The target is biotin–[biotin carboxyl-carrier protein] ligase.

Target sequence: MIPPRTFEDPFDIPALDSALKSTPFSGNLRYFPTIHSTNTLAMQEAEAGAPEGMVYFADEQTAGRGRGAHSWQSPPGSGLYVSILLRPRIAPADVLWLSLAAGLAVREAVHQTTSLKADLRWPNDLLFGRRKFCGILTELNAEVTRVRHLVIGIGINVHQEGFPEELRPLATSLQIETGKHWPRQELLVALLKAISRESHALTNSTGLGEATQSILNRLETSSSWIRGKRVQVEEGGGYTGTTAGLDRRGFLLVQTANGLQTVLSGGVREL

Starting binder, a nanobody numbered sequentially along its chain: QVQLQESGGGLVQAGGSLRLSCAASGNTYGGPVMGWYRQAPGKEREFVAAIIAIVGTNYADSVKGRFTISRDNAKNTVYLQMNSLKPEDTAVYYCASDLGKYWGQGTQVTVSS

Folding the sequences together gives this model.
């Protein structure tokens, strides 16, 4: 028998708060049935002085955002749309490591709740096969010399049964991949615990080098995109090559006919 | 070892536009973090805009919606497109990189009423 399409997946805020007591997010959860964008709100709240550890999440976004001018489809009842406010004492150049660590945190949370092993497409996408189920949008208030705050936005497709025609070859969900319903609350708890661990590791004054090496090692073993993948890169008039690891700052290296190139703007696609 | 060379400053009427360039040279790929600061006579240097590779851009409140920072990694150049200029934007504009370790010589922007 096919499961009913009327599966209810409400958030229980007191239970979430209790499950997160070991993290800085307990007592800081802000839920919205509908909002324009959790990232937009979180950035506004950060500018207004909201503390590190605030978590803004919604059942529906009416103007969900991706990188650049892209949008994130955010229908009600279907996905996890979460923005996490941080005020890390790290250099602006090291913020990329936090975004990469967030990708690893999503991968871990999805594995813990579903047993699926997601692929990571540097710098901010999680995939099953060639289709994206999660995007990460890091936005910040930073100068050249310091980070004042940042927001890690995470959109996860959980219960979507389909997508607009233009996205169908490019997008998937946990439900499409498994044929099962997954409580978004269990996924959110696993995600926020993983984010707490990753953020702590990167901001520990004695552990930054170990934290970045750990991220590199985990990406090397868990992502098909880090090394040996034939890619097209859209920057610099476009070029092709084979991925050749990350540099010490977390930027993707691509071996081309003209030598080793560092990707600074994203836009990496499989050939 | 990084040298930063600003250009594109000048005199412009209020409401006008100007585009600043900052060319990076030496042993650099343009750096992951570059930006613009400005200093008016008798005032402290203030932040204008920053671009952080992969991550994004940031602007001072006084220039949001009017100024756009961008970069061309192939040319090792960062740009500041300044639209709807106001007399209050009059300043020497400085390019900065690498946690403020490297600074350009500055380029004068003068906005007349």
């Amino acid at each position: 028998m096919i499961p009913p399409r009327t599966f209810e997946d409400p958030f229980d805020i007191p239970a979430l708060d209790s499950a997160l007591k070991s993290t800085p997010f307990s007592g800081n959860l802000r839920y919205f049935p509908t909002i324009h964008s959790t990232n937009t709100l979180a950035m506004q709240e950060a500018e207004a002085g909201a503390p590190e550890g605030m978590v803004y999440f919604a059942d529906e976004q009416t103007a969900g955002r991706g990188r650049g001018a892209h949008s994130w489809q955010s229908p009600p009842g279907s996905g996890l749309y979460v923005s996490i406010l941080l005020r890390p004492r790290i250099a602006p150049a090291d913020v990329l490591w936090l975004s990469l660590a967030a990708g690893l945190a999503v991968r871990e949370a999805v594995h813990q709740t579903t047993s699926l092993k997601a692929d990571l497409r540097w710098p901010n996408d999680l995939l099953f096969g060639r289709r994206k189920f999660c995007g990460i949008l890091t936005e910040l208030n930073a100068e050249v010399t310091r980070v004042r705050h940042l927001v890690i936005g995470i959109g996860i497709n959980v219960h979507q049964e389909g997508f607009p025609e233009e996205l169908r070859p490019l997008a998937t969900s946990l439900q499409i991949e498994t044929g099962k319903h997954w409580p978004r609350q269990e996924l959110l708890v696993a995600l926020l615990k993983a984010i707490s661990r990753e953020s702590h590791a990167l901001t520990n004054s004695t552990g930054l080098g170990e934290a970045t090496q750990s991220i590199l090692n985990r990406l090397e073993t868990s992502s098909s995109w880090i090394r040996g993948k034939r890619v097209q890169v859209e920057e610099g008039g476009g070029y092709t090559g084979t991925t050749a690891g990350l540099d010490r700052r977390g930027f993707l290296l691509v071996q081309t006919a003209n030598g080793l190139q560092t990707v600074l703007s994203g836009g990496v696609r499989e050939l | 070892q990084v040298q930063l060379q600003e250009s594109g400053g000048g005199l412009v009427q209020a409401g006008g536009s100007l585009r600043l360039s900052c060319a990076a040279s030496g042993n650099t790929y343009g750096g992951p973090v570059m930006g613009w600061y400005r200093q008016a006579p008798g005032k402290e240097r203030e932040f204008v805009a920053a671009i952080i590779a992969i991550v994004g851009t940031n602007y001072a409140d006084s220039v949001k919606g009017r100024f756009t920072i961008s970069r061309d990694n192939a040319k090792n150049t960062v740009y500041l497109q300044m639209n709807s200029l106001k007399p209050e934007d009059t300043a020497v504009y400085y390019c900065a990189s690498d946690l403020g370790k490297y600074w350009g010589q500055g380029t004068q922007v003068t906005v007349s009423s």

Every structure and every effect described here is computed, not measured: each effect is read from how a structure prediction model rates the interface.

### Round 1: position 35

G35→S, in CDR1 of the binder. Binding outlook: likely strongly negative, so the starting design remains the current lead. G35 only grazes the target's V144, and S35 has no steady contact at all. The larger losses are next door: binder P32 no longer touches A93, and V33 lets go of P92 and V144. Glycine has no side chain, so even serine's small one may disturb this tightly placed stretch.

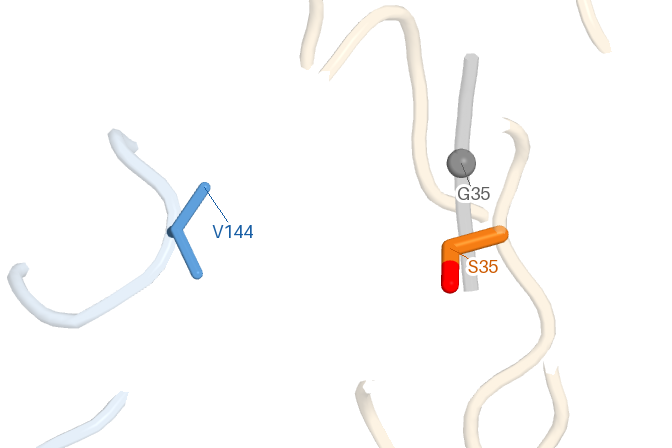
G35→S near V144 of the target, with the old side chain in gray, the new one in orange and the target's residue in blue. Here and below, any dashes link polar atoms that lie close in one sampled model; the discussion ignores those that don't recur across predictions.

### Round 2: positions 29, 58 and 99

Y29→F in CDR1, N58→F in CDR2 and L99→K in CDR3 together yield a binder predicted to grip the target less firmly than the current lead, which stays. F29 touches R249 more lightly than Y29 does. N58 hydrogen-bonds to N141 and to the backbone of A142; F58 rests against L140, N141 and A142 without either bond. K99 keeps A91 but loses T145. Elsewhere, P32 gains R249, while Y37 loses its hydrogen bond to the V144 backbone, I52 loses L140 and I54 loses L96. Phenylalanine's side chain cannot hydrogen-bond as asparagine's does, a likely cost, though the three changes cannot be judged separately.

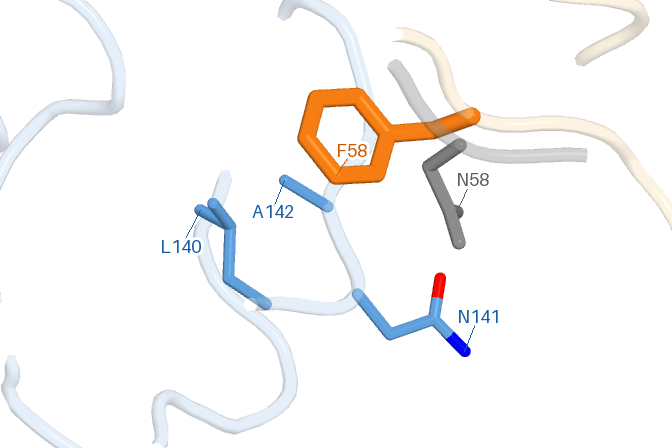
N58→F beside L140, N141 and A142 of the target.

### Round 3: positions 29 and 54

Assuming the binder acquires Y29→E in CDR1 and I54→M in CDR2, the complex is expected to be about as stable as before. Neither change is carried forward. E29 brushes R249, where Y29 rests against it more fully. M54 keeps everything I54 has: contact with L96, W122, P123, F251, L264 and S265, plus a backbone-to-backbone hydrogen bond with L264. Both side chains are hydrophobic and of similar bulk, which probably explains why this mostly greasy site accepts either.

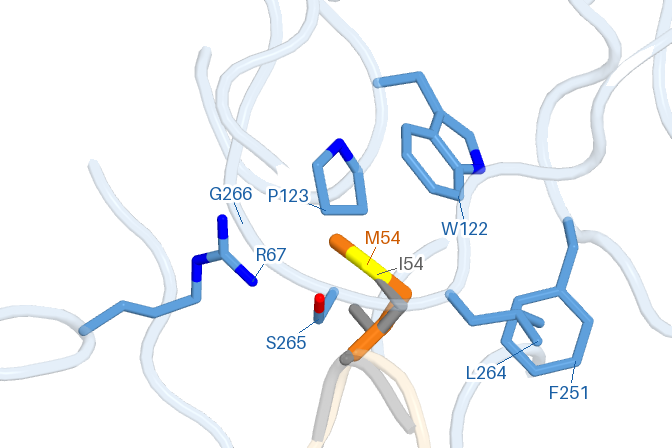
I54→M among target residues including W122, P123, F251 and L264.

### Round 4: position 35

G35→R, in CDR1. Binding outlook: likely strongly negative, and the current lead is kept. G35 grazes V144, but the model offers no trustworthy placement for the arginine variant, so its contacts cannot be read. A long, charged side chain where there was none is probably too much for this spot to absorb.

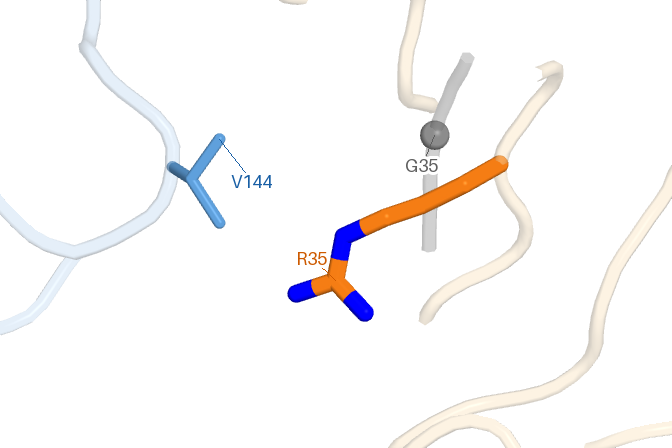
G35→R near V144 of the target.

### Round 5: positions 32 and 33

P32→L and V33→A, neighbors in CDR1, yield a binder predicted to hold the target far less firmly than the current lead, which is retained. P32 sits against A93 and F251; L32 merely skims A93. V33 rests on P92, A93 and V144, whereas A33 only skims P92 and V144. Alanine is smaller than valine and probably fills less of the space there, but the pair was changed together, so the loss cannot be divided between them.

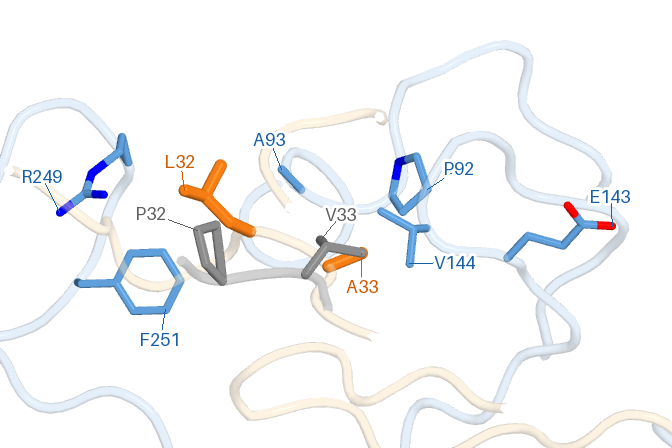
P32→L and V33→A beside target residues including P92, A93, V144 and F251.

### Round 6: position 99

Should the binder acquire L99→Q, in CDR3, the complex is predicted to be more stable. The change is carried forward, and the design with Q99 becomes the current lead. L99 rests on A91 and T145. Q99 touches A91, V144 and T145, but only lightly. Those contacts do not explain the gain. Glutamine's polarity may suit the edge of the interface near T145 better than leucine's grease, but that is only an inference.

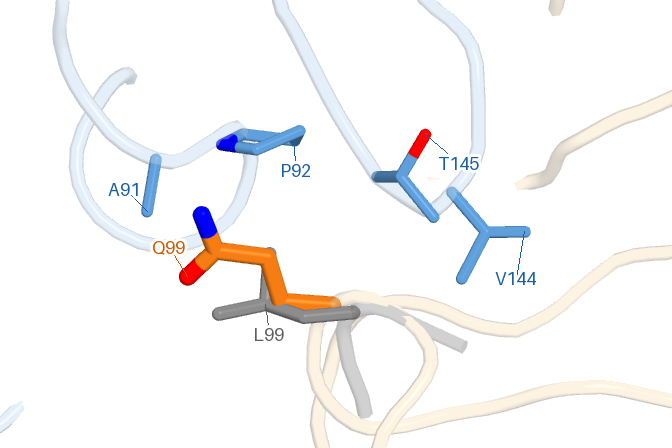
L99→Q beside A91, P92, V144 and T145 of the target.

### Round 7: positions 31 and 35

G31→E and G35→R, both in CDR1. Binding outlook: likely strongly negative; the current lead stands. The whole binder shifts on the target. G31 skims R249, while E31 skims L264 instead; residue 35 still only grazes V144. In the new pose P32 reaches L264, F47 reaches V144 and D61 forms a salt bridge with R148. Against that, V33 loses P92 and V144, and Y37 loses its hydrogen bond to E143. R35 alone already has a poor forecast, so its bulk may contribute here too; the share of E31 is unknown.

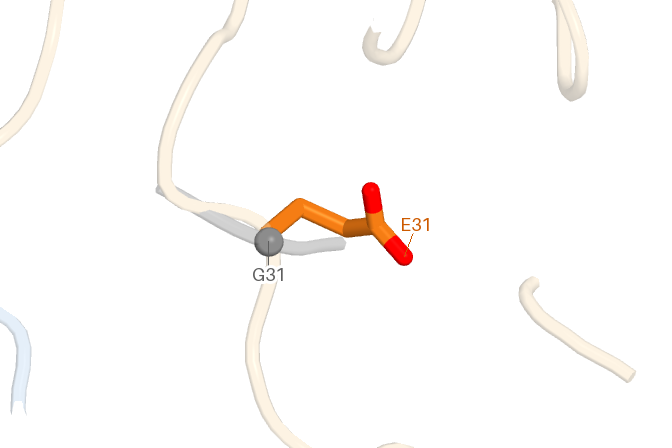
G31→E, with the old binder laid onto the new pose; no target residue is close enough to be drawn.

### Round 8: positions 32 and 55

P32→F in CDR1 and V55→S in CDR2 yield a binder predicted to grip the target much less firmly than the current lead, which is unchanged. In that lead P32 touches R249 and F251; F32 keeps F251 but trades R249 for L264. V55 lies against V95 and L140, and S55 keeps only L140. Serine is smaller and more polar than valine, so it probably serves this hydrophobic patch poorly, though the part played by F32 cannot be separated.

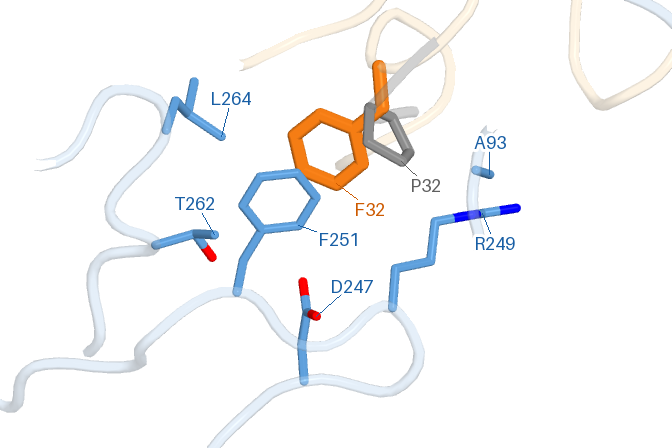
P32→F near target residues including A93, R249, F251 and L264.

### Round 9: positions 29, 32 and 54

Assuming the binder acquires Y29→S and P32→I in CDR1 and I54→V in CDR2, the complex is predicted to be more stable. All three join Q99 in the current lead. S29 lightly touches R249, where Y29 had rested on L264. I32 keeps R249 and F251 and adds A93. V54 still meets L96, W122, P123, F251 and L264, trades S265 for G266, and keeps its backbone hydrogen bonds to R67 and L264. Binder N73 also gains a hydrogen bond to E235. The wider hydrophobic contact of I32 may help, but no single change can claim the gain.

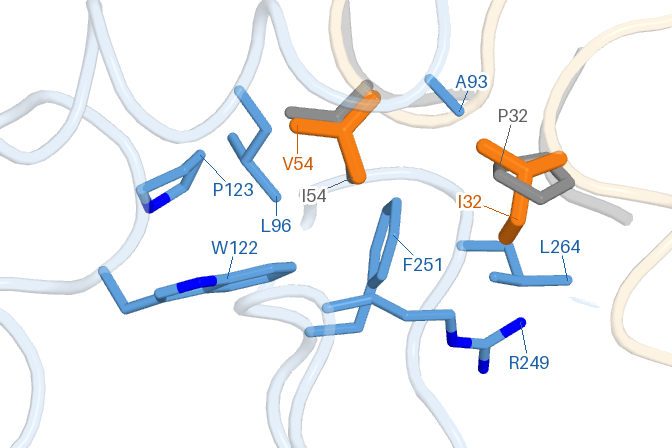
P32→I and I54→V beside target residues including A93, W122, F251 and L264.

### Round 10: positions 33 and 54

V33→H in CDR1 and V54→A in CDR2. Binding outlook: likely strongly negative, and neither change is kept. V33 rests on P92, A93 and V144, and V54 fills the hydrophobic site around W122, P123, F251 and L264. The variant has no reliable predicted placement, so its new contacts are unknown. Alanine's smaller side chain would probably leave part of that site empty, but histidine arrives at the same time and may matter as much.

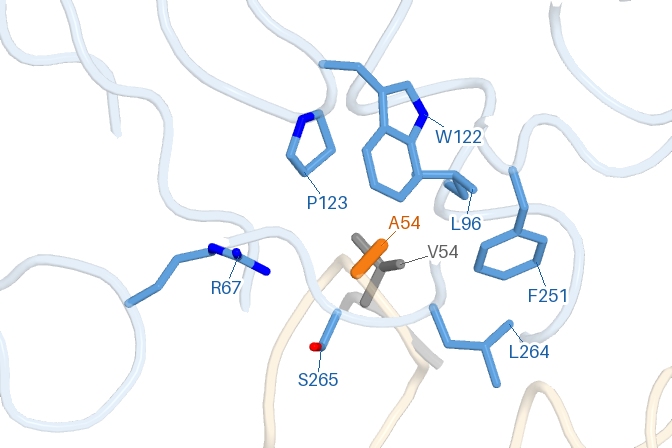
V54→A near target residues including L96, W122, F251 and L264.

### Round 11: positions 55 and 58

V55→I and N58→S, both in CDR2, yield a binder predicted to grip the target more firmly than the current lead. Both are carried forward. I55 touches V95 and L96, just as V55 does. S58 gives up the hydrogen bond to N141 but keeps the one to the A142 backbone, and rests on both residues. F47 gains A142. There are costs: V54 loses G266, N73 loses its hydrogen bond to E235, and D61 now sits near the like-charged E47. The contacts alone do not account for the improvement.

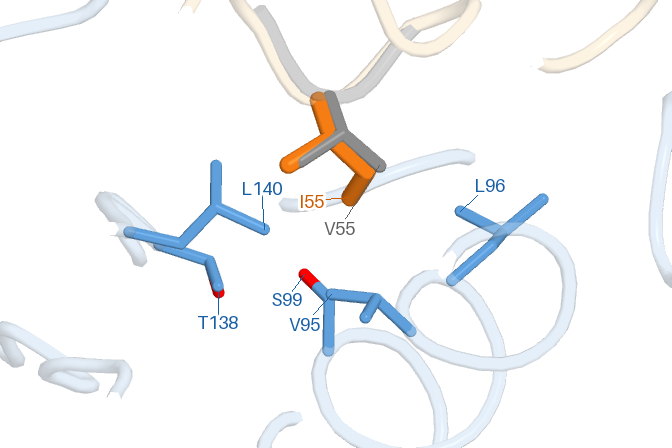
V55→I beside target residues including V95, L96 and L140.

### Round 12: position 29

If the binder acquires S29→E, in CDR1, the complex is expected to be about as stable as before, and the lead keeps S29. There, S29's backbone hydrogen-bonds to R249. E29 rests against R249 without that bond. Glutamate and arginine carry opposite charges, and this attraction may offset the lost bond.

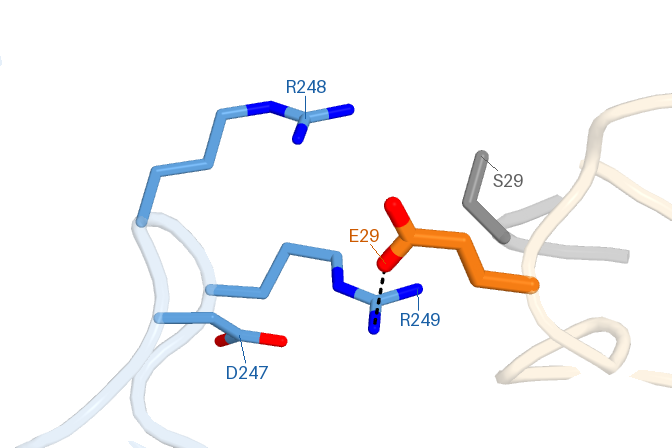
S29→E near D247, R248 and R249 of the target.

### Round 13: positions 29, 52 and 58

S29→T in CDR1, with I52→S and S58→E in CDR2. Binding outlook: likely strongly negative; the lead is left as it was. Before the changes, S29 bonds to R249 through its backbone, I52 rests on P92 and L140, and S58 meets N141 and A142. Afterwards no dependable pose is predicted, so no contacts can be compared. Replacing isoleucine with small, polar serine probably sacrifices hydrophobic contact, but the three changes remain entangled.

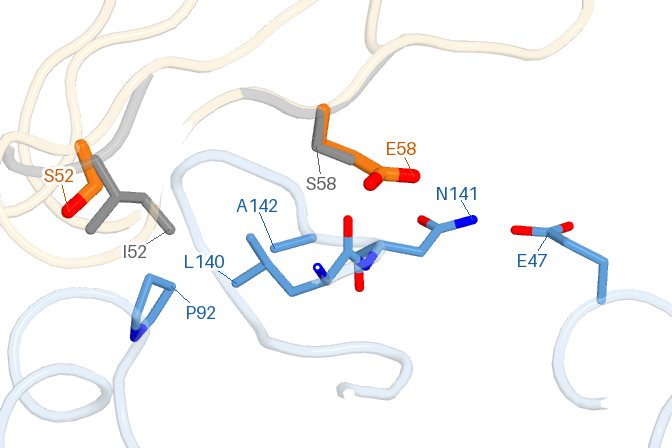
I52→S and S58→E near E47, P92, L140, N141 and A142 of the target, with the variant laid onto the earlier design's pose.

### Round 14: positions 29, 58 and 99

S29→L in CDR1, S58→N in CDR2 and Q99→Y in CDR3 yield a binder predicted to hold the target far less firmly than the current lead, which stays. L29 keeps the backbone hydrogen bond to R249. N58 keeps the contacts of S58 and adds a hydrogen bond to N141. Y99 meets A91, P92 and A93 but loses T145. I55 gains L140, and F47 loses A142. These modest exchanges do not explain so large a predicted drop; the bulk of Y99 is one possible cause.

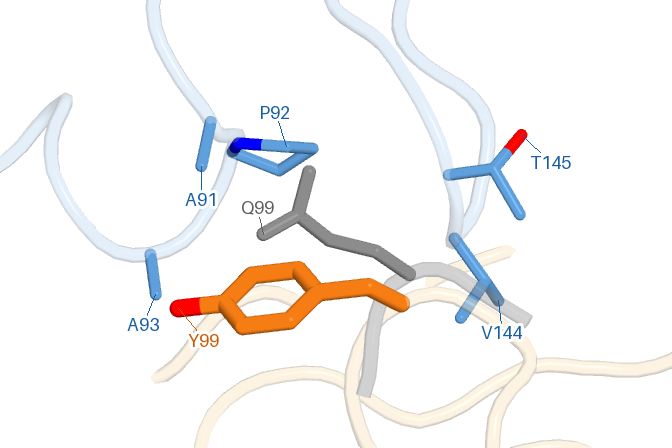
Q99→Y beside target residues including A91, P92, A93 and T145.

### The overall best

The best design is the lead from round 11, carrying Y29→S, P32→I, I54→V, V55→I, N58→S and L99→Q. It is predicted to bind far better than the starting design.

Best design: QVQLQESGGGLVQAGGSLRLSCAASGNTSGGIVMGWYRQAPGKEREFVAAIIAVIGTSYADSVKGRFTISRDNAKNTVYLQMNSLKPEDTAVYYCASDQGKYWGQGTQVTVSS

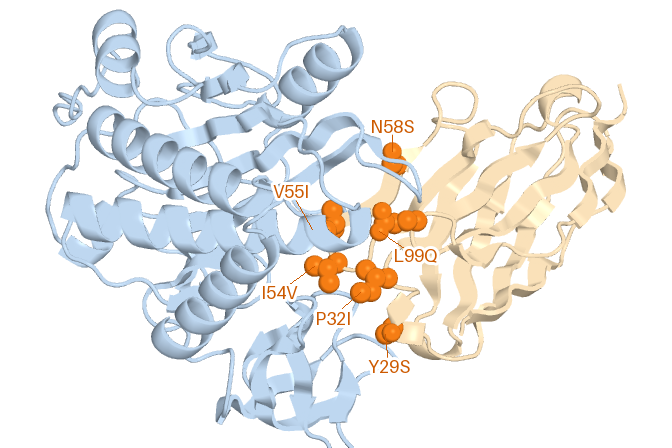
The whole final complex, with the target in pale blue, the binder in pale orange and the side chains that differ from the start as orange spheres.

### What this target wants from a binder

The predictions favor a hydrophobic core from CDR1 and CDR2. Position 54 is its center, set among L96, W122, P123, F251 and L264: isoleucine, methionine and valine all appear in designs that hold up, while alanine appears only in a failing pair. Position 55 suits valine or isoleucine against V95 and L96, and isoleucine at 52 covers P92 and L140; serine at either fares badly, though always in company. Valine at 33 is the safe choice, since alanine and histidine occur only in poor combinations. At 32, proline and isoleucine work, but leucine and phenylalanine sit in failing pairs, so grease alone is not enough.

Around this core, position 58 favors a small polar side chain that can bond to the A142 backbone, as asparagine and serine do. Y37, never varied, offers hydrogen bonds to E143 and the V144 backbone. Position 99 favors glutamine over leucine, the clearest gain from a single change; lysine and tyrosine there appear only in losing combinations. Position 29 is forgiving, with serine and glutamate about equal.

The firmest warning concerns position 35: keep glycine, because serine and arginine each bring a large predicted loss on their own. It also seems wise to avoid adding negative charge near E47, which D61 already approaches.